A phenylalanine in a loop, close in sequence to a helical tryptophan, marks this site on the endoribonuclease YbeY from Frankia alni. The binder is a nanobody, and residues are numbered sequentially along each chain. All structures and binding effects here come from computation, not experiment.

Target: MAVFVANESGANDVDEVRLTALARFVLDAMKVNPLAELSVMLVEEKAMADLHVRYMGEEGPTDVLSFAQDDAFDASWSESVDDDPTTLLGDVVLCPDVARRQAEQAGHSHERELHLLCTHGILHLLGYDHAEPDEEREMWKIQNKLLASWDTAVKAAGGKRPAGGADGADGAGEPGPTAAR

Starting binder: EVQLVESGGGLVQPGGSLTLSCAASGFSVSLAALAWYRQAPGKKRELVAGIYFNGRTYYMDSVKGRFTISRDNAKNSVYLQMNSLRAEDTAVYYCATQDYIDGRLQPVWGQGTLVTVSS

The two are predicted to dock like this:
């Protein structure tokens, strides 16, 4: 499966290789078609605000936006792509500046917040939603399980455990309000 | 206001080439998904090619290897390079994007540019 990460945000504190690895981990854990394609784009605040208004009708920047394949163009596009063996999931757009502020408020790393938001955005592309309380609880449960599994995989691969802080930071990662459809 | 203006259509012989242009205003093409559609007389409008936010591209089967979609962020424009043109490529070509209108995402179309491939 193909995950493409593009950094159009100007941020230089994002490990794009690890973000790509996280996205692949989530897709594999969710048993997504191996031919699936995902785009992850990092954008600056102004660009996110422009996307938020144009695609969701809401003003101001947000932390993550998801654009499913069938939301990008009209129904004839979707029918054409459905016959293609390559399945496009869509796009996840992240704003590192918003994520950084949310991470500070939540008491965990900037990277942890980006990983939370990216996972959240992928779940939206897979059809999960949080419009109703039951849907929100199910999505949250899956998201937390995925992130816990990711943390375990990273630690097993020899990741460095910070003194006194890492486990507490992992529990603070509720996404802020998202404008993902 | 989101606007799209197509140009570059014309009469060309089979096997020939044309480049279509789509000038965008009201948004940045670098942060948008855009597509080329075409409509032949008496037929439904069909997707020809698309370009997504990250530059990823998609083509209908009949144009793969002959057509190339690209964008130029500095000119805020999207292009369709059409090579090895065939009579069945004759159509009005439309550039399209989406915008949030009346509470939902809807397509926004240009006026179109006519391509005629005449033997």
């Amino acid at each position: 499966m193909a995950v493409f990460v593009a950094n159009e945000s100007g941020a230089n504190d994002v490990d794009e290789v690890r973000l790509t690895a996280l996205a692949r981990f989530v897709l594999d854990a969710m048993k997504v078609n191996p031919l699936a394609e995902l785009s992850v784009m990092l954008v600056e605040e102004k660009a996110m605000a422009d996307l938020h208004v144009r695609y969701m009708g809401e003003e101001g920047p947000t932390d993550v936006l998801s654009f499913a394949q069938d939301d990008a163009f009209d129904a004839s596009w979707s029918e054409s792509v459905d016959d293609d063996p390559t399945t496009l999931l869509g796009d996840v757009v992240l704003c590192p500046d918003v994520a950084r502020r949310q991470a500070e408020q939540a008491g965990h790393s900037h990277e942890r917040e980006l990983h939370l938001l990216c996972t959240h955005g992928i779940l939206h592309l897979l059809g999960y939603d949080h419009a109703e309380p039951d849907e929100e609880r199910e999505m949250w449960k899956i998201q937390n399980k995925l992130l816990a599994s990711w943390d375990t995989a990273v630690k097993a691969a020899g990741g460095k455990r910070p003194a006194g802080g890492a486990d507490g930071a992992d529990g603070a990662g509720e996404p802020g309000p998202t404008a993902a459809r | 206001e989101v606007q799209l203006v197509e140009s570059g259509g014309g009469l060309v012989q089979p096997g020939g080439s044309l480049t279509l242009s789509c000038a965008a205003s009201g948004f940045s093409v670098s942060l948008a998904a855009l597509a080329w559609y075409r409509q032949a007389p008496g037929k439904k409008r069909e997707l020809v090619a698309g370009i997504y936010f990250n530059g990823r591209t998609y083509y209908m089967d009949s144009v793969k290897g002959r057509f190339t979609i690209s964008r130029d962020n500095a000119k805020n424009s999207v292009y369709l390079q059409m090579n090895s043109l065939r009579a069945e490529d004759t159509a009005v070509y439309y550039c399209a994007t989406q915008d949030y209108i009346d509470g939902r995402l809807q397509p926004v179309w240009g006026q179109g540019t006519l391509v005629t491939v005449s033997s």

Initially, binder Ala33, Ala35, Tyr52 and Gln98 surround target Phe73, while binder Phe53 lies against target Met41, Tyr55, Phe67 and Asp91. Each step swaps binder residues in the reference, the best design so far, and is judged against it.

## Step 1: Ala33 and Gly50

With Ala33 to Thr in CDR1 and Gly50 to Trp in CDR2, is predicted binding tighter, looser or the same?

Prediction: Slightly looser, so neither swap is kept. Thr33 still touches target Phe73 and adds a backbone hydrogen bond to Tyr55, while Trp50 reaches target Phe73 and Trp77. However, binder Arg56 loses its salt bridge to target Glu37, suggesting that the added bulk disturbs neighbouring contacts.

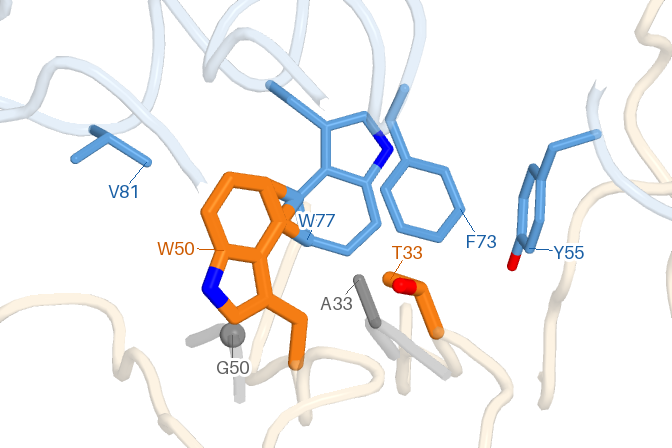
Ala33 to Thr and Gly50 to Trp (old side chains gray, new orange) beside target Tyr55, Phe73 and Trp77 (blue). The close-ups each come from a single predicted structure, whose polar contacts are dashed; only those that persist from model to model count as bonds in the text.

## Step 2: Gln98

Is Gln98 to Glu in CDR3 expected to cost the binder its grip?

Prediction: No, its grip stays about the same, and the reference stands. The similarly shaped glutamate keeps contact with target Phe73 and makes a backbone hydrogen bond to Arg54. The binder shifts, gaining hydrogen bonds to target Gln69 and Trp77 but giving up packing elsewhere, apparently an even trade.

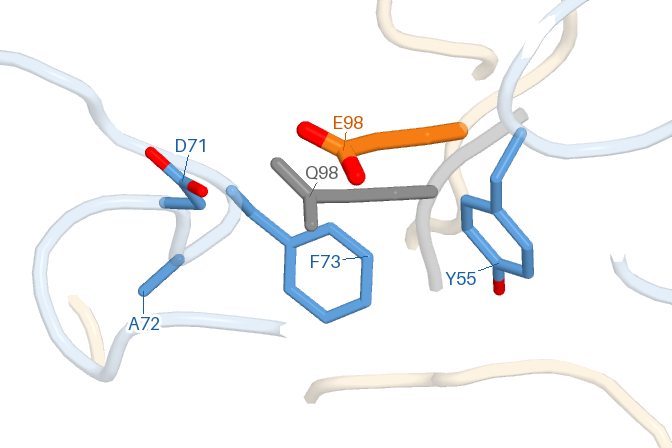
Gln98 to Glu beside target Asp71, Ala72 and Phe73.

## Step 3: Gln98

Does Gln98 to Tyr raise, lower or preserve modelled binding?

Prediction: It lowers it, so glutamine stays. Tyrosine spreads beyond target Phe73 to Ala72 and Asp74 and hydrogen-bonds to that loop's backbone. The cost may lie elsewhere: binder Ala33 loses target Phe73, and binder Asp61 approaches the like charge of target Asp84.

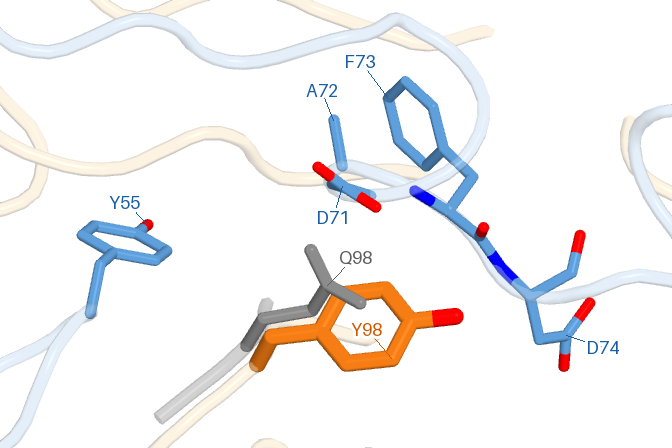
Gln98 to Tyr with target Ala72, Phe73 and Asp74.

## Step 4: Phe53 and Thr97

Do Phe53 to Arg in CDR2 and Thr97 to Arg in CDR3 improve predicted binding, or are they a liability?

Prediction: They are a severe liability and are dropped. Phe53 has largely hydrophobic partners, while Thr97 only grazes target Tyr55. The variant cannot be placed reliably, so its contacts are unknown. Burying a charge is a plausible problem, but neither swap can be blamed alone.

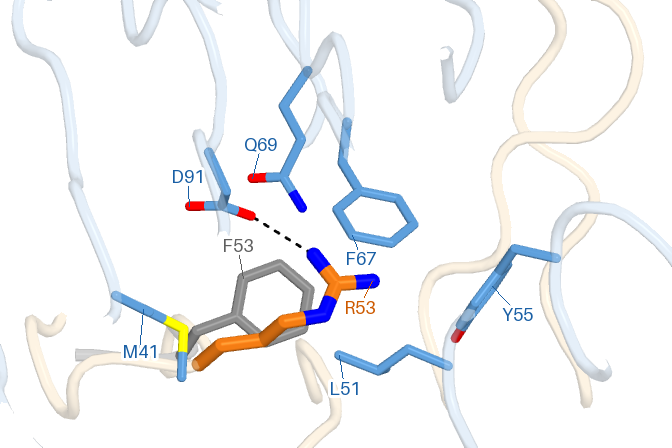
Phe53 to Arg with target Met41, Tyr55, Phe67 and Asp91.

## Step 5: Asn54

If we swap Asn54 to Gly in CDR2, do we lose predicted affinity?

Prediction: No, we gain it, and this becomes the reference. Asparagine's hydrogen bond to target Ser39 gives way to one from the glycine backbone to target Asp91. Binder Leu31 also gains target Leu51, and binder Tyr52 gains target Gln69. Lacking a side chain, glycine may let the loop settle more comfortably.

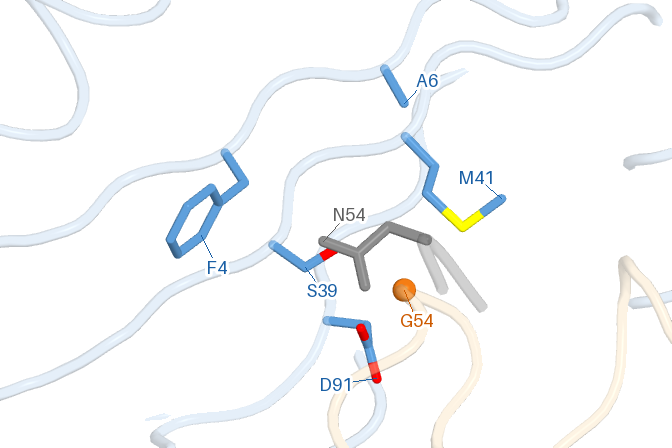
Asn54 to Gly near target Ser39, Met41 and Asp91.

## Step 6: Gln98

With Gly54 in place, does Gln98 to Glu weaken or strengthen the modelled grip?

Prediction: It weakens it greatly and is rejected. Glutamate retains the backbone hydrogen bond to target Arg54 and adds contacts with Ala72 and Phe73, so the contacts do not explain the fall. A swap that is neutral in one design need not be neutral in a close relative.

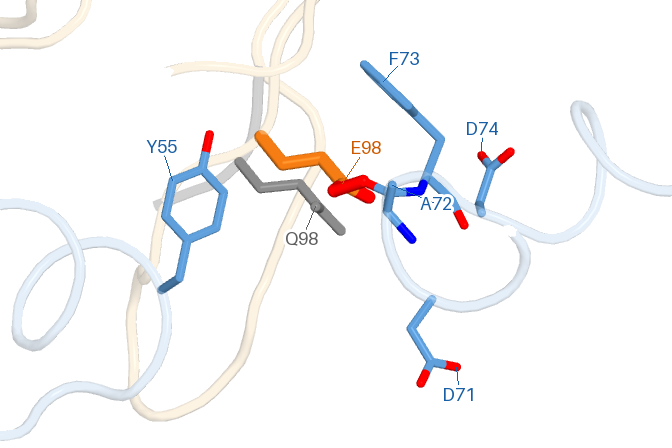
Gln98 to Glu with target Asp71, Ala72, Phe73 and Asp74.

## Step 7: Pro107

What is the computed verdict on Pro107 to Ile in CDR3: tighter, looser or the same binding?

Prediction: Looser, so the reference is unchanged. Proline has no lasting partner, whereas isoleucine reaches target Phe73 and Asp74. Meanwhile, binder Ala33, Phe53 and Arg56 lose target Phe73, Leu51 and Leu88, respectively, which may outweigh the gain.

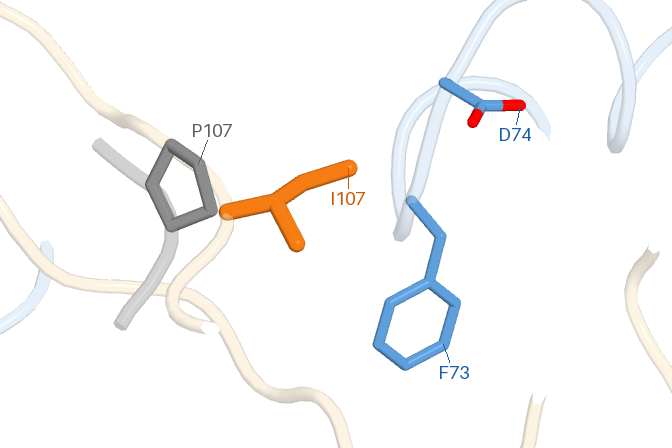
Pro107 to Ile beside target Phe73 and Asp74.

## Step 8: Phe53

Would a Phe53 to Tyr variant be expected to lose grip?

Prediction: Yes, its grip loosens sharply, and the swap is discarded. The ring still meets target Leu51, Phe67 and Asp91, and a backbone hydrogen bond to Asp91 appears, but contact with target Tyr55 is lost. The added hydroxyl probably fits poorly in this mostly nonpolar pocket.

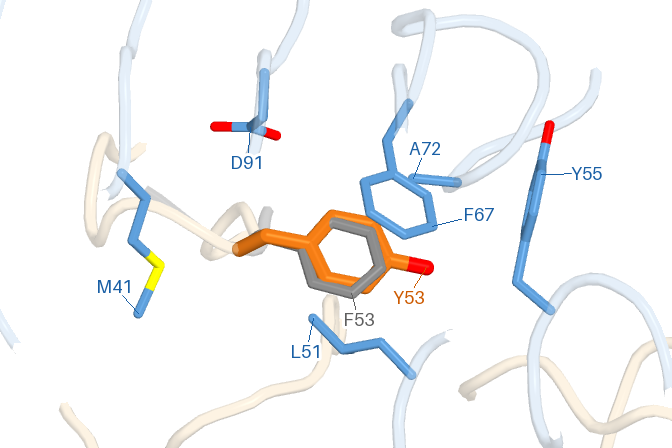
Phe53 to Tyr among target Leu51, Tyr55, Phe67 and Asp91.

## Step 9: Arg56

Does Arg56 to Lys in CDR2 raise, lower or preserve predicted binding?

Prediction: It roughly preserves it, and the reference keeps arginine. Both side chains form a salt bridge with target Glu37 and rest against Leu88. A long aliphatic stem with a positive tip appears sufficient for those roles.

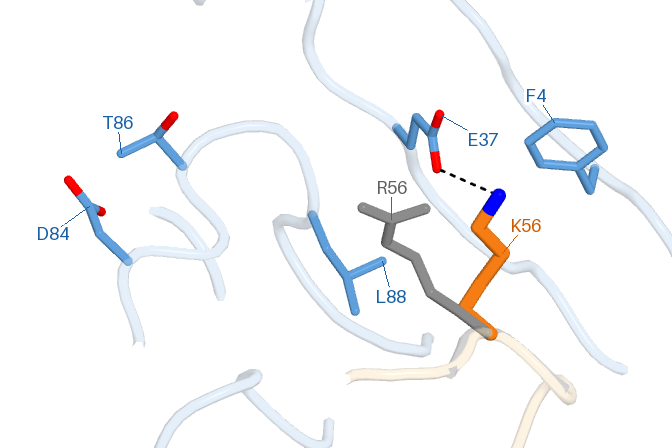
Arg56 to Lys near target Glu37 and Leu88.

## Step 10: Ala32 and Leu105

Do Ala32 to Ile in CDR1 and Leu105 to Met in CDR3 improve modelled binding, or are they a liability?

Prediction: They are a liability, and neither is kept. Ile32 turns a glancing approach to target Arg54 into packing, and Met105 meets target Tyr55 as leucine does. Binder Leu31 trades target Ala47 for Val43. These contacts reveal neither a clear cause nor which swap is responsible.

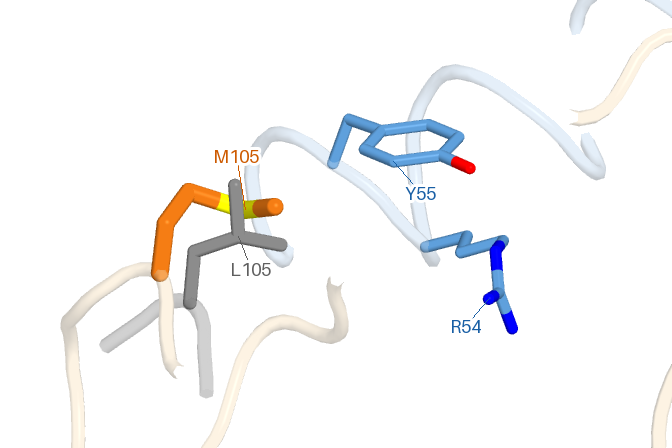
Leu105 to Met beside target Arg54 and Tyr55.

## Step 11: Leu105

If we swap Leu105 to Phe, does computed affinity fall?

Prediction: Yes, it falls steeply, so leucine stays. Leucine rests against target Tyr55, but the variant yields no trustworthy bound arrangement to compare. The larger, rigid ring may not fit the space beside that tyrosine.

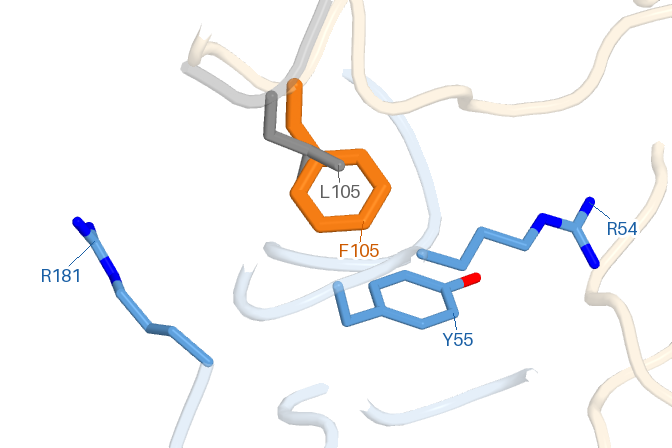
Leu105 to Phe with target Arg54 and Tyr55.

## Step 12: Tyr52

Does Tyr52 to Arg in CDR2 weaken or strengthen the predicted grip?

Prediction: It weakens it, so tyrosine remains. Arginine keeps target Leu88, hydrogen-bonds to the backbone of Phe67 and Ala68, and forms a salt bridge with Asp91. It gives up tyrosine's packing against target Gln69 and Ala72, and the new polar bonds may not repay that loss and the cost of stripping water from a charge.

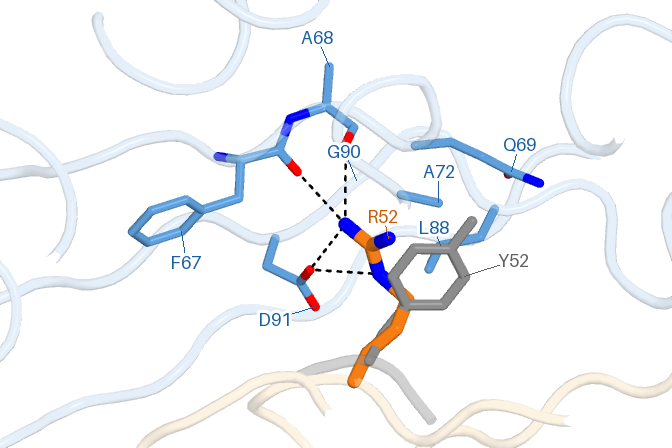
Tyr52 to Arg among target Phe67, Gln69, Ala72, Leu88 and Asp91.

## Step 13: Phe53 and Pro107

With Phe53 to Leu and Pro107 to Ile together, is modelled binding tighter, looser or the same?

Prediction: Tighter, and both swaps enter the reference. Leu53 keeps target Leu51, Phe67 and Asp91 and exchanges Tyr55 for Met41. Target Tyr55 now hydrogen-bonds to the backbone of binder Ala33, and binder Ile107 touches target Phe73. Since Ile107 alone is unfavorable in step 7, the gain points to Leu53, perhaps a better fit to the pocket, though it may depend on the pairing.

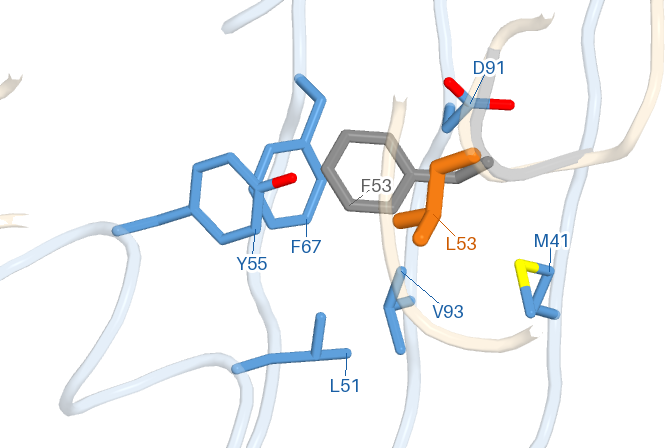
Phe53 to Leu among target Met41, Leu51, Phe67 and Asp91.

## Step 14: Ala32 and Gln98

Would a variant with Ala32 to Glu and Gln98 to Ile be expected to lose grip?

Prediction: Yes, by a wide margin, and both are dropped. In the reference, Ala32 only brushes target Arg54 and Tyr55, while binder Gln98 hydrogen-bonds to the backbone of target Asp71 and Ala72. An isoleucine side chain cannot make those bonds, but with paired swaps and no dependable model of the complex, the cause is uncertain.

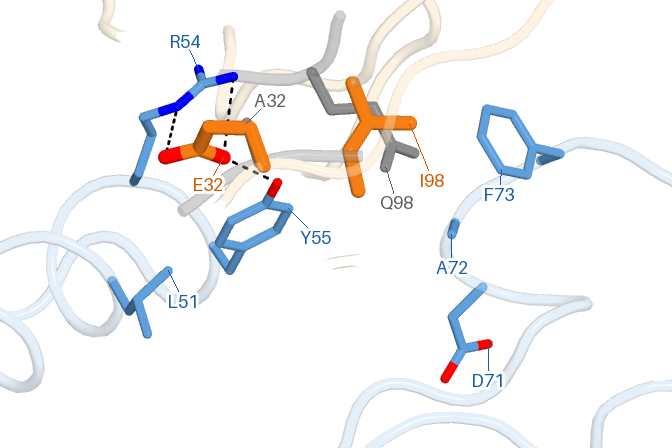
Ala32 to Glu and Gln98 to Ile with target Arg54, Tyr55, Asp71 and Ala72.

## Step 15: Ala33 and Arg56

Do Ala33 to Met and Arg56 to Trp raise, lower or preserve computed binding?

Prediction: They roughly preserve it, and the reference stands. Met33 adds packing against target Tyr55, Phe67 and Ala72. Trp56 replaces the salt bridge to target Glu37 with a hydrogen bond and also touches Ser39. Binder Tyr52 and Leu53 lose target Ala72 and Met41, respectively, so gains and losses may cancel.

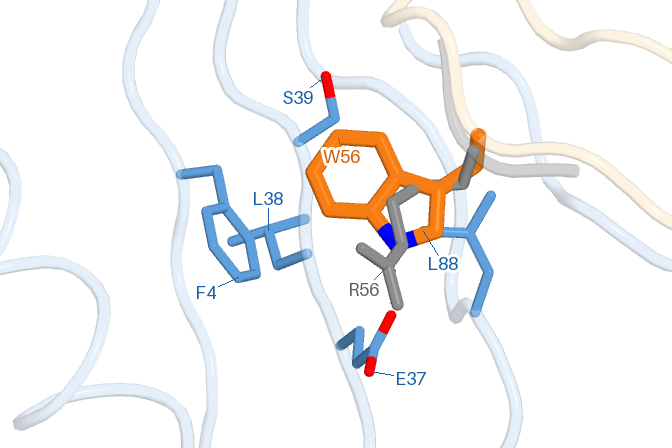
Arg56 to Trp near target Phe4, Glu37, Ser39 and Leu88.

## Step 16: Tyr58

Does Tyr58 to Met in CDR2 improve predicted binding, or is it a liability?

Prediction: It improves binding slightly and joins the reference. Methionine keeps target Trp77 and also reaches Val81, perhaps because a flexible nonpolar chain follows this surface better than a ring. Target Phe73 changes partners, gaining binder Ala33 and Tyr52 while losing binder Gln98 and Ile107.

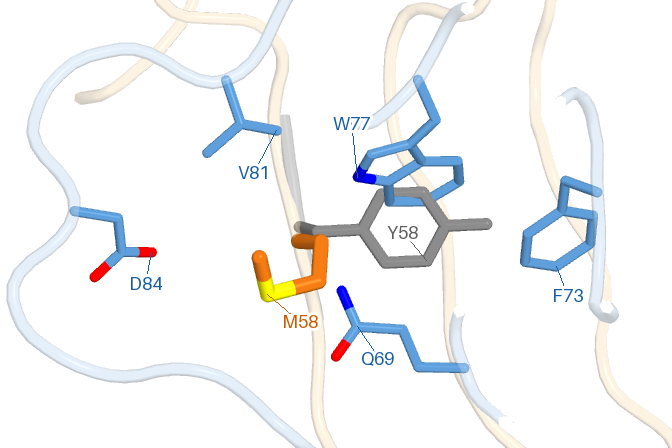
Tyr58 to Met beside target Phe73, Trp77 and Val81.

## Step 17: Leu31

If we swap Leu31 to Val in CDR1, do we lose modelled affinity?

Prediction: No, affinity is about the same, and leucine is retained. The shorter valine loses target Ala47 but keeps contact with Leu51 and the backbone hydrogen bond to Arg54, suggesting that the extra reach matters little.

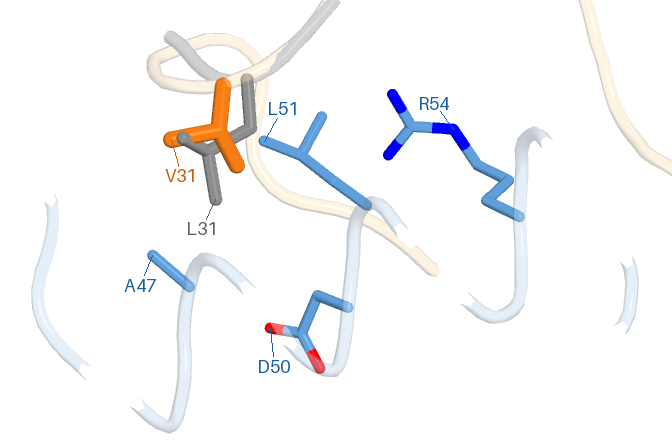
Leu31 to Val near target Ala47, Leu51 and Arg54.

## What the target favors

The best design carries Phe53 to Leu, Asn54 to Gly, Tyr58 to Met and Pro107 to Ile. It is predicted to bind far better than the starting binder, with a confidently modelled interface.

Final binder: EVQLVESGGGLVQPGGSLTLSCAASGFSVSLAALAWYRQAPGKKRELVAGIYLGGRTMYMDSVKGRFTISRDNAKNSVYLQMNSLRAEDTAVYYCATQDYIDGRLQIVWGQGTLVTVSS

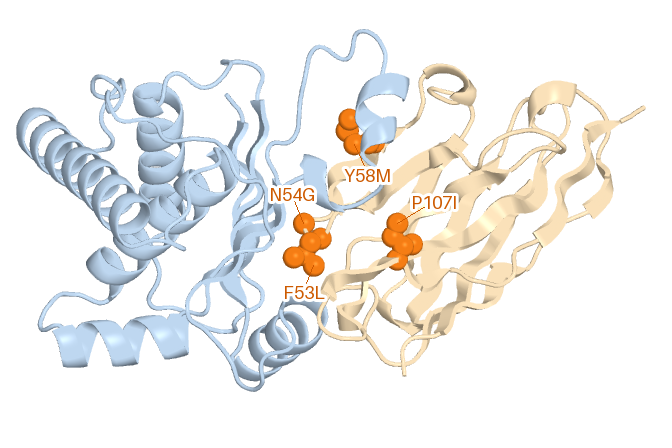
The final complex, with the target pale blue, the binder pale orange and side chains that differ from the start as orange spheres.

The predictions favor a largely nonpolar CDR2 face on the binder: leucine at 53 against target Met41, Leu51 and Phe67, glycine at 54 offering its backbone to target Asp91, and, more modestly, methionine at 58 over target Trp77 and Val81. Binder Tyr52, Ala33 and Ala35 enclose target Phe73. In CDR3, they favor keeping Gln98 beside the backbone of target Asp71 and binder Leu105 against target Tyr55. Binder positions 31 and 56 tolerate conservative swaps, and Ile107 shows no benefit of its own.

The predictions disfavor a hydroxyl at binder position 53, arginine at 52, aromatic rings at 98 or 105, and glutamate at 98 once Gly54 is present. Charges at 32, 53 and 97 are suspect, though seen only in paired swaps. Extra local contacts often come with losses elsewhere, so the modelled site favors side chains that fit over those that simply add bulk.